Mutating a minibinder against ZapA

The starting design is a 94-residue minibinder that lays two helices along its target, the cell division protein ZapA from Carnobacteriaceae, with a short strand near the target's own strands.

Target sequence: MSKGKIRYKTTIAGRPYTIIGARPEEHMRSVSKMVNEQMQQIESLSKGLDPERRAVLVAVNAVSDQIEMQIQLDAMQKKVAELEKKLQKDQESKINEEQIPE

Starting binder sequence: SSAKAAARILAAAMNYLGRWAKRFLPRARRLKRHLKRVLGKMRAQIRKMKSGRARRRGFRRVDRIERQFDAQFADLRRRAELMLSDVVIDNDDD

This is the structural model for those sequences.
Amino acid sequence: MSKGKIRYKTTIAGRPYTIIGARPEEHMRSVSKMVNEQMQQIESLSKGLDPERRAVLVAVNAVSDQIEMQIQLDAMQKKVAELEKKLQKDQESKINEEQIPE
Amino acid sequence: SSAKAAARILAAAMNYLGRWAKRFLPRARRLKRHLKRVLGKMRAQIRKMKSGRARRRGFRRVDRIERQFDAQFADLRRRAELMLSDVVIDNDDD
């Protein structure tokens, strides 16, 4: 049983939906608003483009955002690895200095 | 209809992105924890420095790194959480 899930009723591209999720109603309202804004923007830029084609472009933009987020996290992971390598290198330099007999 | 097709496309995309986000968020959290461990070790080394000026400089550098990463993690979390949903399209009367 899903605890904390809410049902949020909304209109997207002129049709009613119920979105079910664990996020607050405010969150669901924001998602609905953003989707509708993108649908409207695409219609304004490509006058006469039907809702189906507009929805495809919204989906393409969302997947593009997903890819950018993946690339960003991968870059962040590389930077953390570089920090850890530098830390280990500094520690090794201290050990080597102490191990040199003289 | 075109509107019905649009709803199906949007729901499919949202469900796909939601499943991805469910895997992405734990990965981002694990990386954030890893970063905090590395920064903690860096701070421990800085504490051992004899020069107070060197210690203050080192802490400011680590704090700057932490702030920069925290901003990126917060942005990624916000964006991924927008994708978290189990979208169920209500039946209409069509």

The binder's first helix follows a long target helix from ZapA Pro51 to Leu87. Its second helix returns past ZapA Met76 and Met69, and its tail reaches ZapA Lys5 and Tyr17. All structures and binding changes here come from a computational model's predictions, with nothing measured.

Each variant is compared with the parent, the best design so far, and its mutations are kept only where stated. Target residues are marked ZapA; all others belong to the binder.

1. Problem: What happens with valine in place of Ala13, arginine in place of Lys32, and proline in place of both Leu82 and Asp90? Solution: The variant scores level with the parent. Val13 still meets ZapA Ala59, and Pro82 loosens the contact with ZapA His27 and Met34. Gains in the tail, including Pro90 against ZapA Tyr17, may compensate.

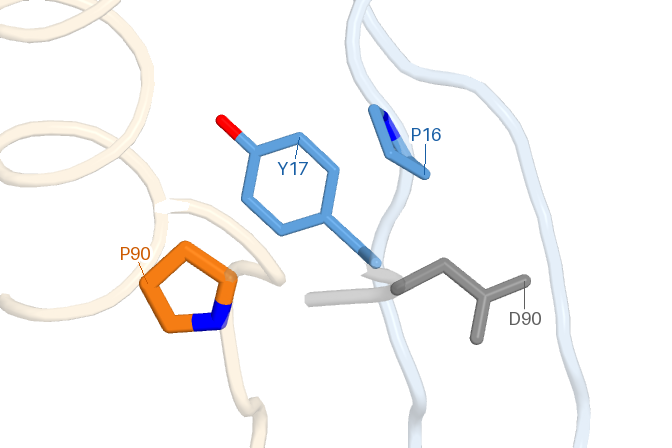
Proline (orange) in place of Asp90 (gray) near ZapA Pro16 and Tyr17 (blue), with the old binder laid onto the new pose. Only one of the repeated predictions is pictured each time, with dashes for its possible hydrogen bonds; the discussion ignores those that don't recur across predictions.

2. Problem: What follows from alanine in place of Pro26, glutamine in place of His34, and arginine in place of both Lys41 and Asp75? Solution: The set is predicted to be harmless. Gln34 reproduces histidine's hydrogen bond to ZapA Glu84. Arg41 adds a salt bridge to that glutamate without evident benefit, while positions 26 and 75 make little or no contact.

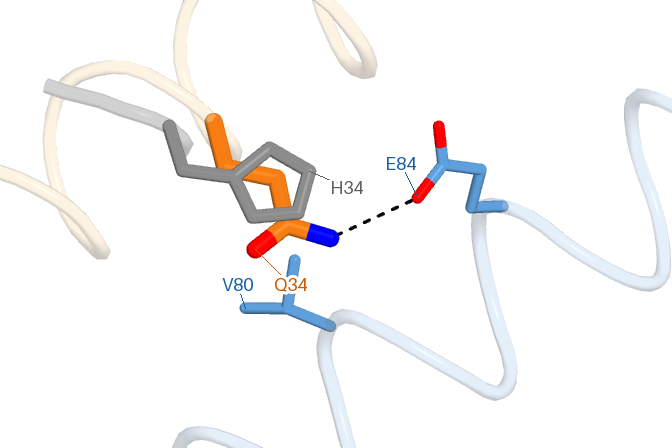
Glutamine in place of His34, with ZapA Val80 and Glu84.

3. Problem: How does the design fare with alanine in place of Gln45 and proline in place of Asp90? Solution: The modelled interface holds steady. Ala45 no longer reaches ZapA Leu87, suggesting that this outlying contact is dispensable, and Pro90 only grazes ZapA Pro16.

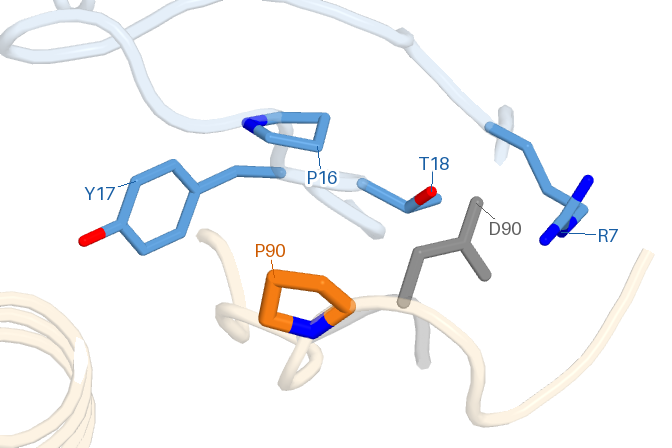
Proline in place of Asp90, with ZapA Arg7, Pro16, Tyr17 and Thr18.

4. Problem: What about isoleucine in place of Ala7, phenylalanine in place of both Val38 and Ile89, and leucine in place of Asp92? Solution: The score hardly moves. The mutations extend hydrophobic contact, with Phe38 reaching ZapA Leu87 and Phe89 reaching ZapA Ile12 and Ile19. Leu31, His34 and Lys41 lose some packing, however, which may cancel the gain.

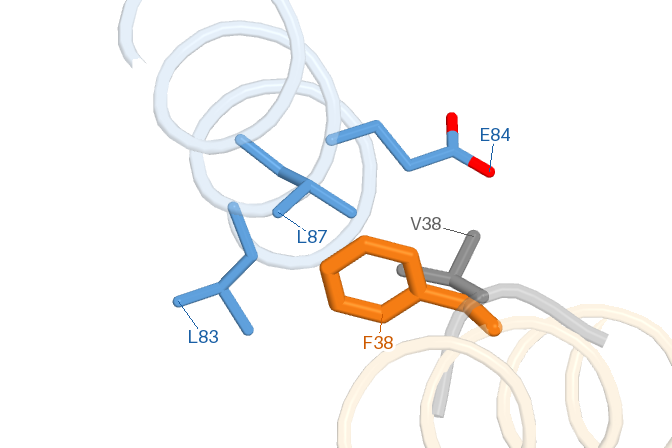
Phenylalanine in place of Val38, with ZapA Leu83, Glu84 and Leu87.

5. Problem: What comes of phenylalanine in place of Leu10, leucine in place of Phe73, valine in place of Leu76 and alanine in place of Val88? Solution: The modelled interaction is about as strong as before. Phe10 additionally touches ZapA Ile12 and Met39, while the shorter Val76 gives up ZapA Leu73. Ala88 forms a backbone hydrogen bond with ZapA Ile20, a bond that needs no large side chain.

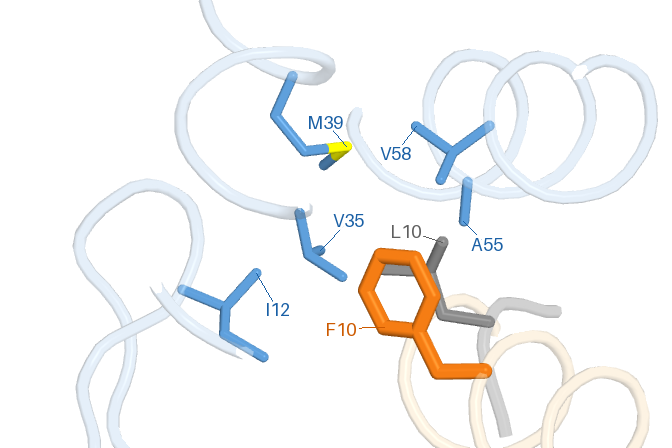
Phenylalanine in place of Leu10, with ZapA Ile12, Val35, Met39, Ala55 and Val58.

6. Problem: What is the effect of methionine in place of Ala3 and valine in place of Arg27? Solution: The pair is predicted to be neutral. Met3 trades ZapA Arg15 for ZapA Ala13 and Pro51. Val27 stays against ZapA Leu73 but cannot keep arginine's polar bonds to ZapA Asp74 and Gln77. Either these matter little or new packing offsets their loss.

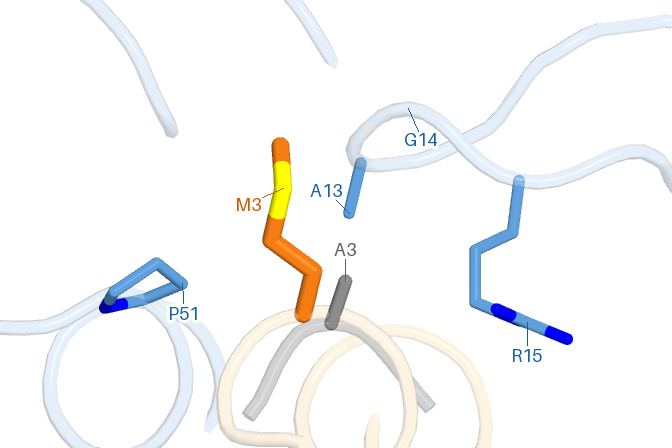
Methionine in place of Ala3, with ZapA Ala13, Gly14, Arg15 and Pro51.

7. Problem: How does a variant score with glutamate in place of Asp75, valine in place of Leu76, phenylalanine in place of Leu84 and lysine in place of Val88? Solution: It roughly ties with the parent. Val76 loses ZapA Met69, Leu73 and Met76. New backbone hydrogen bonds, from Phe84 to ZapA Arg23 and from Lys88 to ZapA Ile20, may balance that lost packing.

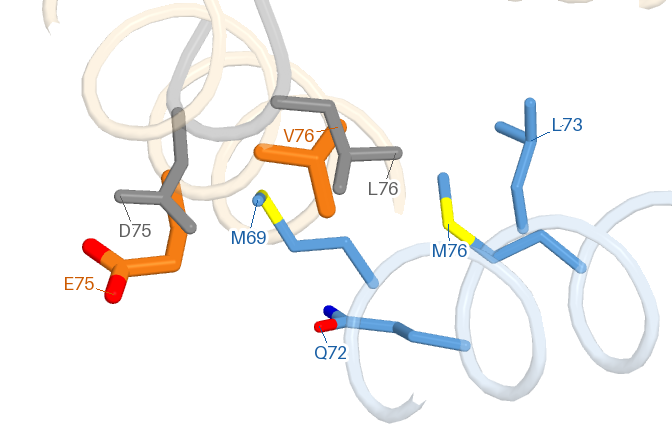
Valine in place of Leu76 and glutamate in place of Asp75, with ZapA Met69, Gln72, Leu73 and Met76.

8. Problem: What happens with arginine in place of Lys41 and aspartate in place of Asn91? Solution: The modelled interface neither improves nor deteriorates appreciably. Arg41 again pairs its positive charge with ZapA Glu84, and Asp91 finds no lasting partner. The salt bridge seems worth little, perhaps because water competes for both charges.

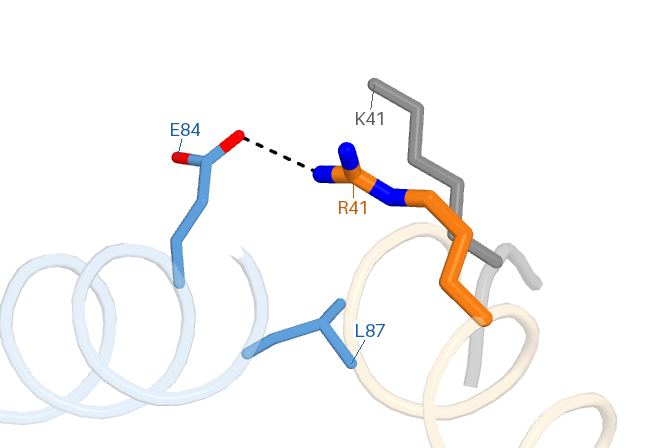
Arginine in place of Lys41, with ZapA Glu84 and Leu87.

9. Problem: What follows from tyrosine in place of Phe69, glutamine in place of Glu81, threonine in place of Asp92 and glutamate in place of Asp94? Solution: These mutations are predicted to be harmless. Tyr69 retains ZapA Met76 and Lys79 but loses ZapA Val80, and uncharged Gln81 gives up the salt bridge to ZapA Arg23. Neither lost contact appears essential.

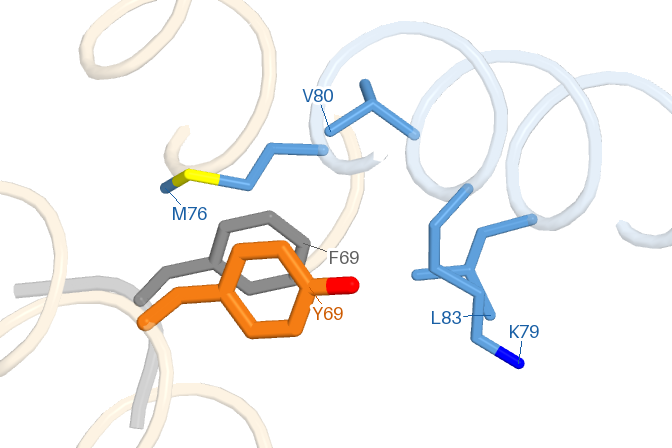
Tyrosine in place of Phe69, with ZapA Met76, Lys79, Val80 and Leu83.

10. Problem: What about valine in place of Ser85 and glutamate in place of Val87? Solution: The modelled interface improves, and this variant becomes the parent. Where serine had no stable contact, Val85 nestles against ZapA Ile19 and Val31, a hydrophobic patch suited to its nonpolar side chain. Val87 only brushed ZapA Ile20, whereas Glu87 rests against it and pairs with its backbone. Leu10 and Met14 also gain packing. A better anchored tail is a plausible cause, though neither mutation is tested alone.

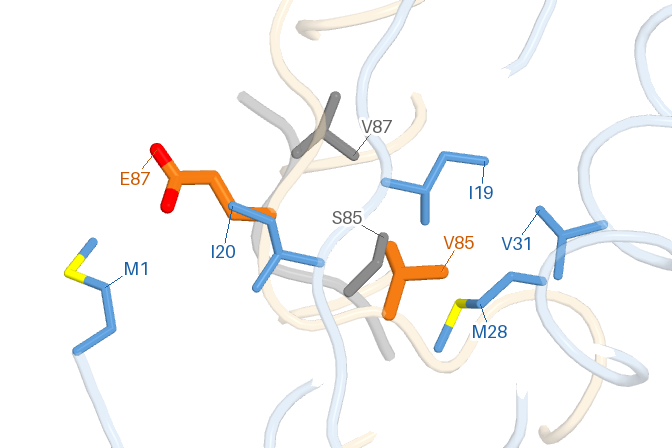
Glutamate in place of Val87 and valine in place of Ser85, with ZapA Ile19, Ile20, Met28 and Val31.

11. Problem: What is the effect of glutamine in place of Trp20 and tryptophan in place of Asp92? Solution: By the score, the variant is comparable to its new parent. Gln20 keeps ZapA Gln66 but loses ZapA Met69 and Gln70, while Trp92 touches ZapA Arg15 without aspartate's salt bridge. The contacts do not explain why these losses cost so little.

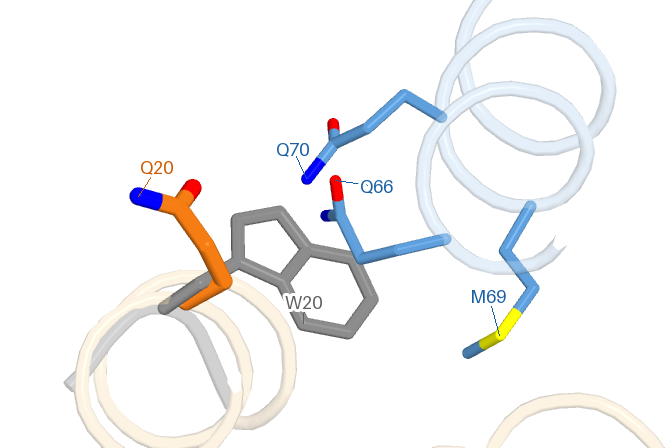
Glutamine in place of Trp20, with ZapA Gln66, Met69 and Gln70.

12. Problem: What comes of arginine in place of His34, tryptophan in place of Leu84, phenylalanine in place of Val85 and leucine in place of Val88? Solution: The variant scores below the parent. Yet the mutated positions keep their partners, Phe85 adds ZapA Met28, and Leu88 adds ZapA Tyr17. Adjacent bulky rings might strain the binder's loop, but the contacts reveal no cause.

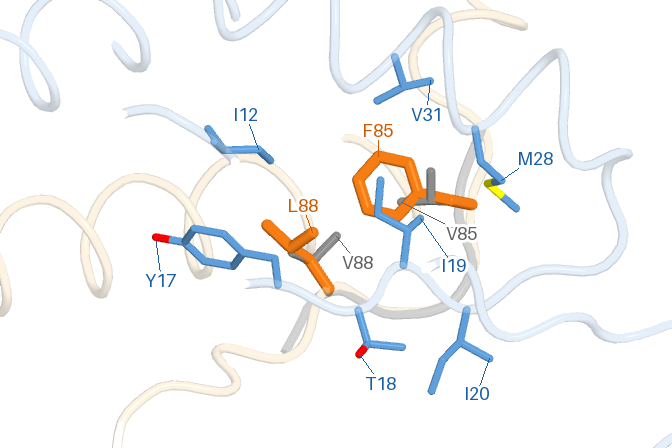
Phenylalanine in place of Val85 and leucine in place of Val88, with ZapA Tyr17, Ile19, Met28 and Val31.

13. Problem: How does the design fare with serine in place of Ala7 and glycine in place of Lys48? Solution: Predicted binding is essentially unchanged. Serine's hydroxyl adds hydrogen bonds to ZapA Arg15 and Tyr17, possibly just replacing bonds to water. Lys48 had almost no target contact to lose.

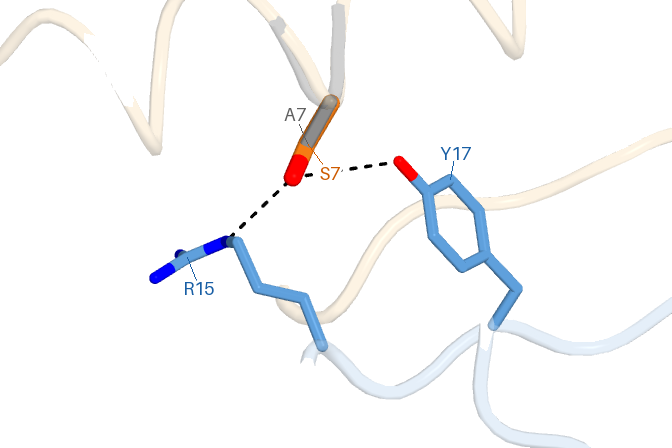
Serine in place of Ala7, with ZapA Arg15 and Tyr17.

14. Problem: What happens with lysine in place of Ala6 and glutamate in place of Ala13? Solution: The modelled interaction gets weaker. The alanines sat against ZapA Pro51 and Ala59. Their replacements also reach ZapA Ala55 and Val58, but Ala3, Leu10 and Leu17 each lose packing. Long, charged side chains probably fit this nonpolar face poorly, although their separate effects are unknown.

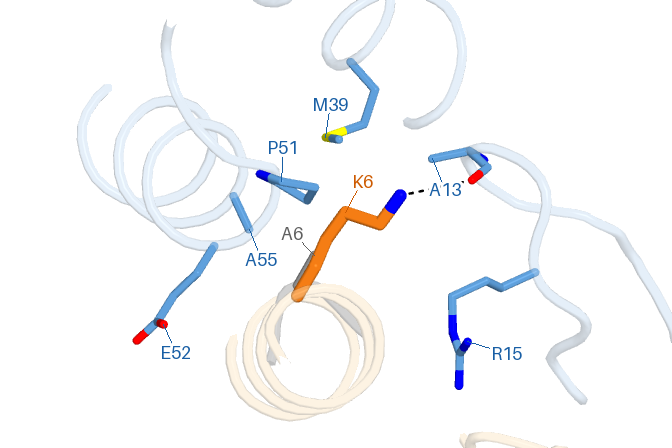
Lysine in place of Ala6, with ZapA Pro51, Glu52 and Ala55.

15. Problem: What follows from leucine in place of Ala6 and histidine in place of Asp86? Solution: The modelled interface deteriorates. Leu6 adds ZapA Ala55, but Ser2 loses its hydrogen bonds to ZapA Asp50 and Glu52. His86 forfeits both the salt bridge to ZapA Lys5 and the backbone pairing with ZapA Ile20. Crowding at the helix tip, a loosened strand or both could be responsible.

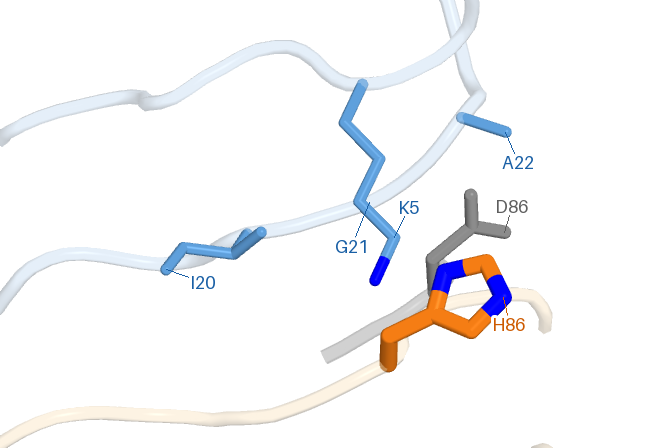
Histidine in place of Asp86, with ZapA Lys5, Ile20, Gly21 and Ala22.

16. Problem: What about histidine in place of Ala3, proline in place of Ile65, aspartate in place of Glu81 and phenylalanine in place of Met83? Solution: Superior by the score, this variant becomes the parent. Phe83 keeps methionine's contact with ZapA Met69 and extends to ZapA Met34 and Ala62. Asp81 forms a salt bridge with ZapA Arg23 and His3 adds ZapA Pro51, while Pro65 loses ZapA Leu83. An aromatic ring spanning nonpolar parts of two target helices may contribute, but the credit belongs to the set.

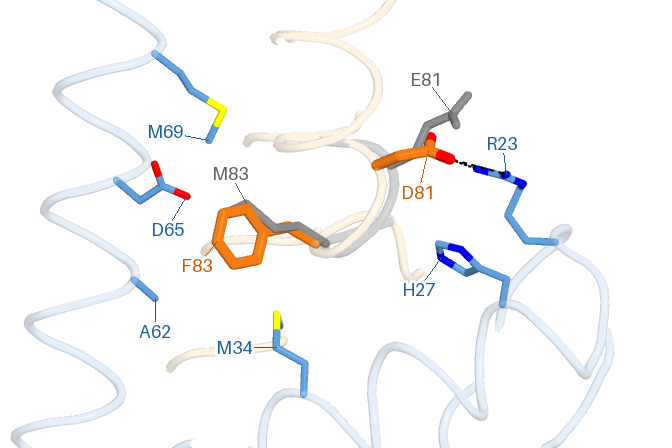
Phenylalanine in place of Met83 and aspartate in place of Glu81, with ZapA Arg23, His27, Met34, Ala62 and Met69.

17. Problem: What is the effect of isoleucine in place of Ala5 and alanine in place of Leu31? Solution: Together they are predicted to be harmless. Ile5 still lies against ZapA Glu52, while the small Ala31 loses ZapA Leu73, Met76 and Val80. This tolerance is not evident from the contacts.

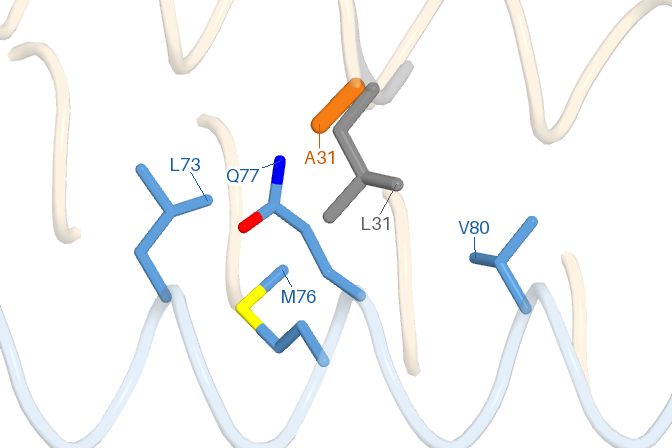
Alanine in place of Leu31, with ZapA Leu73, Met76, Gln77 and Val80.

18. Problem: What comes of tryptophan in place of Phe24 and histidine in place of Asp75? Solution: The variant scores close to the parent. Trp24 loses ZapA Gln70 but still covers ZapA Met69 and Leu73, so either ring seems to serve. His75 has no lasting partner, and Phe83 loses ZapA Met34 without a clear penalty.

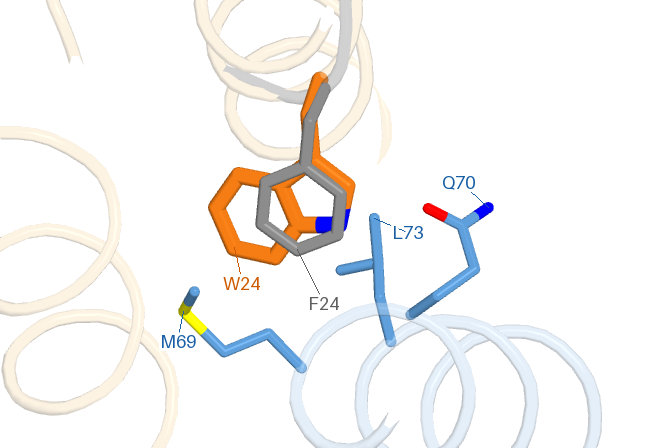
Tryptophan in place of Phe24, with ZapA Met69, Gln70 and Leu73.

The best design is variant 16, which scores far above the start and has a confidently predicted interface. It combines Val85 and Glu87 from variant 10 with His3, Pro65, Asp81 and Phe83.

Final binder sequence: SSHKAAARILAAAMNYLGRWAKRFLPRARRLKRHLKRVLGKMRAQIRKMKSGRARRRGFRRVDRPERQFDAQFADLRRRADLFLVDEVIDNDDD

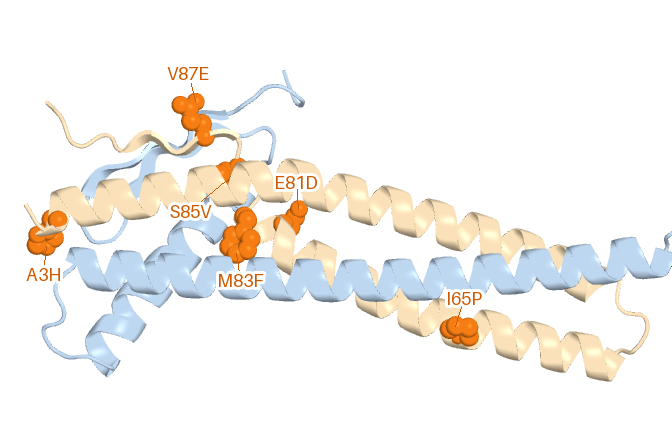
The final complex, with ZapA pale blue, the binder pale orange and side chains that differ from the start as orange spheres.

Against ZapA, the predictions favor a largely hydrophobic face along the long target helix, supplied here by Ile9, Leu10, Leu17, Phe24, Val38, Phe69 and Leu76 among others. Much of this face tolerates substitution, but extra bulk or an added salt bridge brings no clear predicted gain.

Both improved variants alter the stretch from position 81 to 87. Although no mutation is isolated, the favored combination has an acidic residue at 81 near ZapA Arg23, an aromatic ring at 83 between the target helices, and a compact hydrophobic residue at 85 against ZapA Ile19 and Val31. It continues with aspartate at 86 facing ZapA Lys5, and a strand, including Glu87, that pairs with the target backbone. The predictions also favor keeping positions 6 and 13 small and nonpolar. The combinations to avoid are those that crowd or charge these two sites, load positions 84 and 85 with large rings, or remove the acid at 86.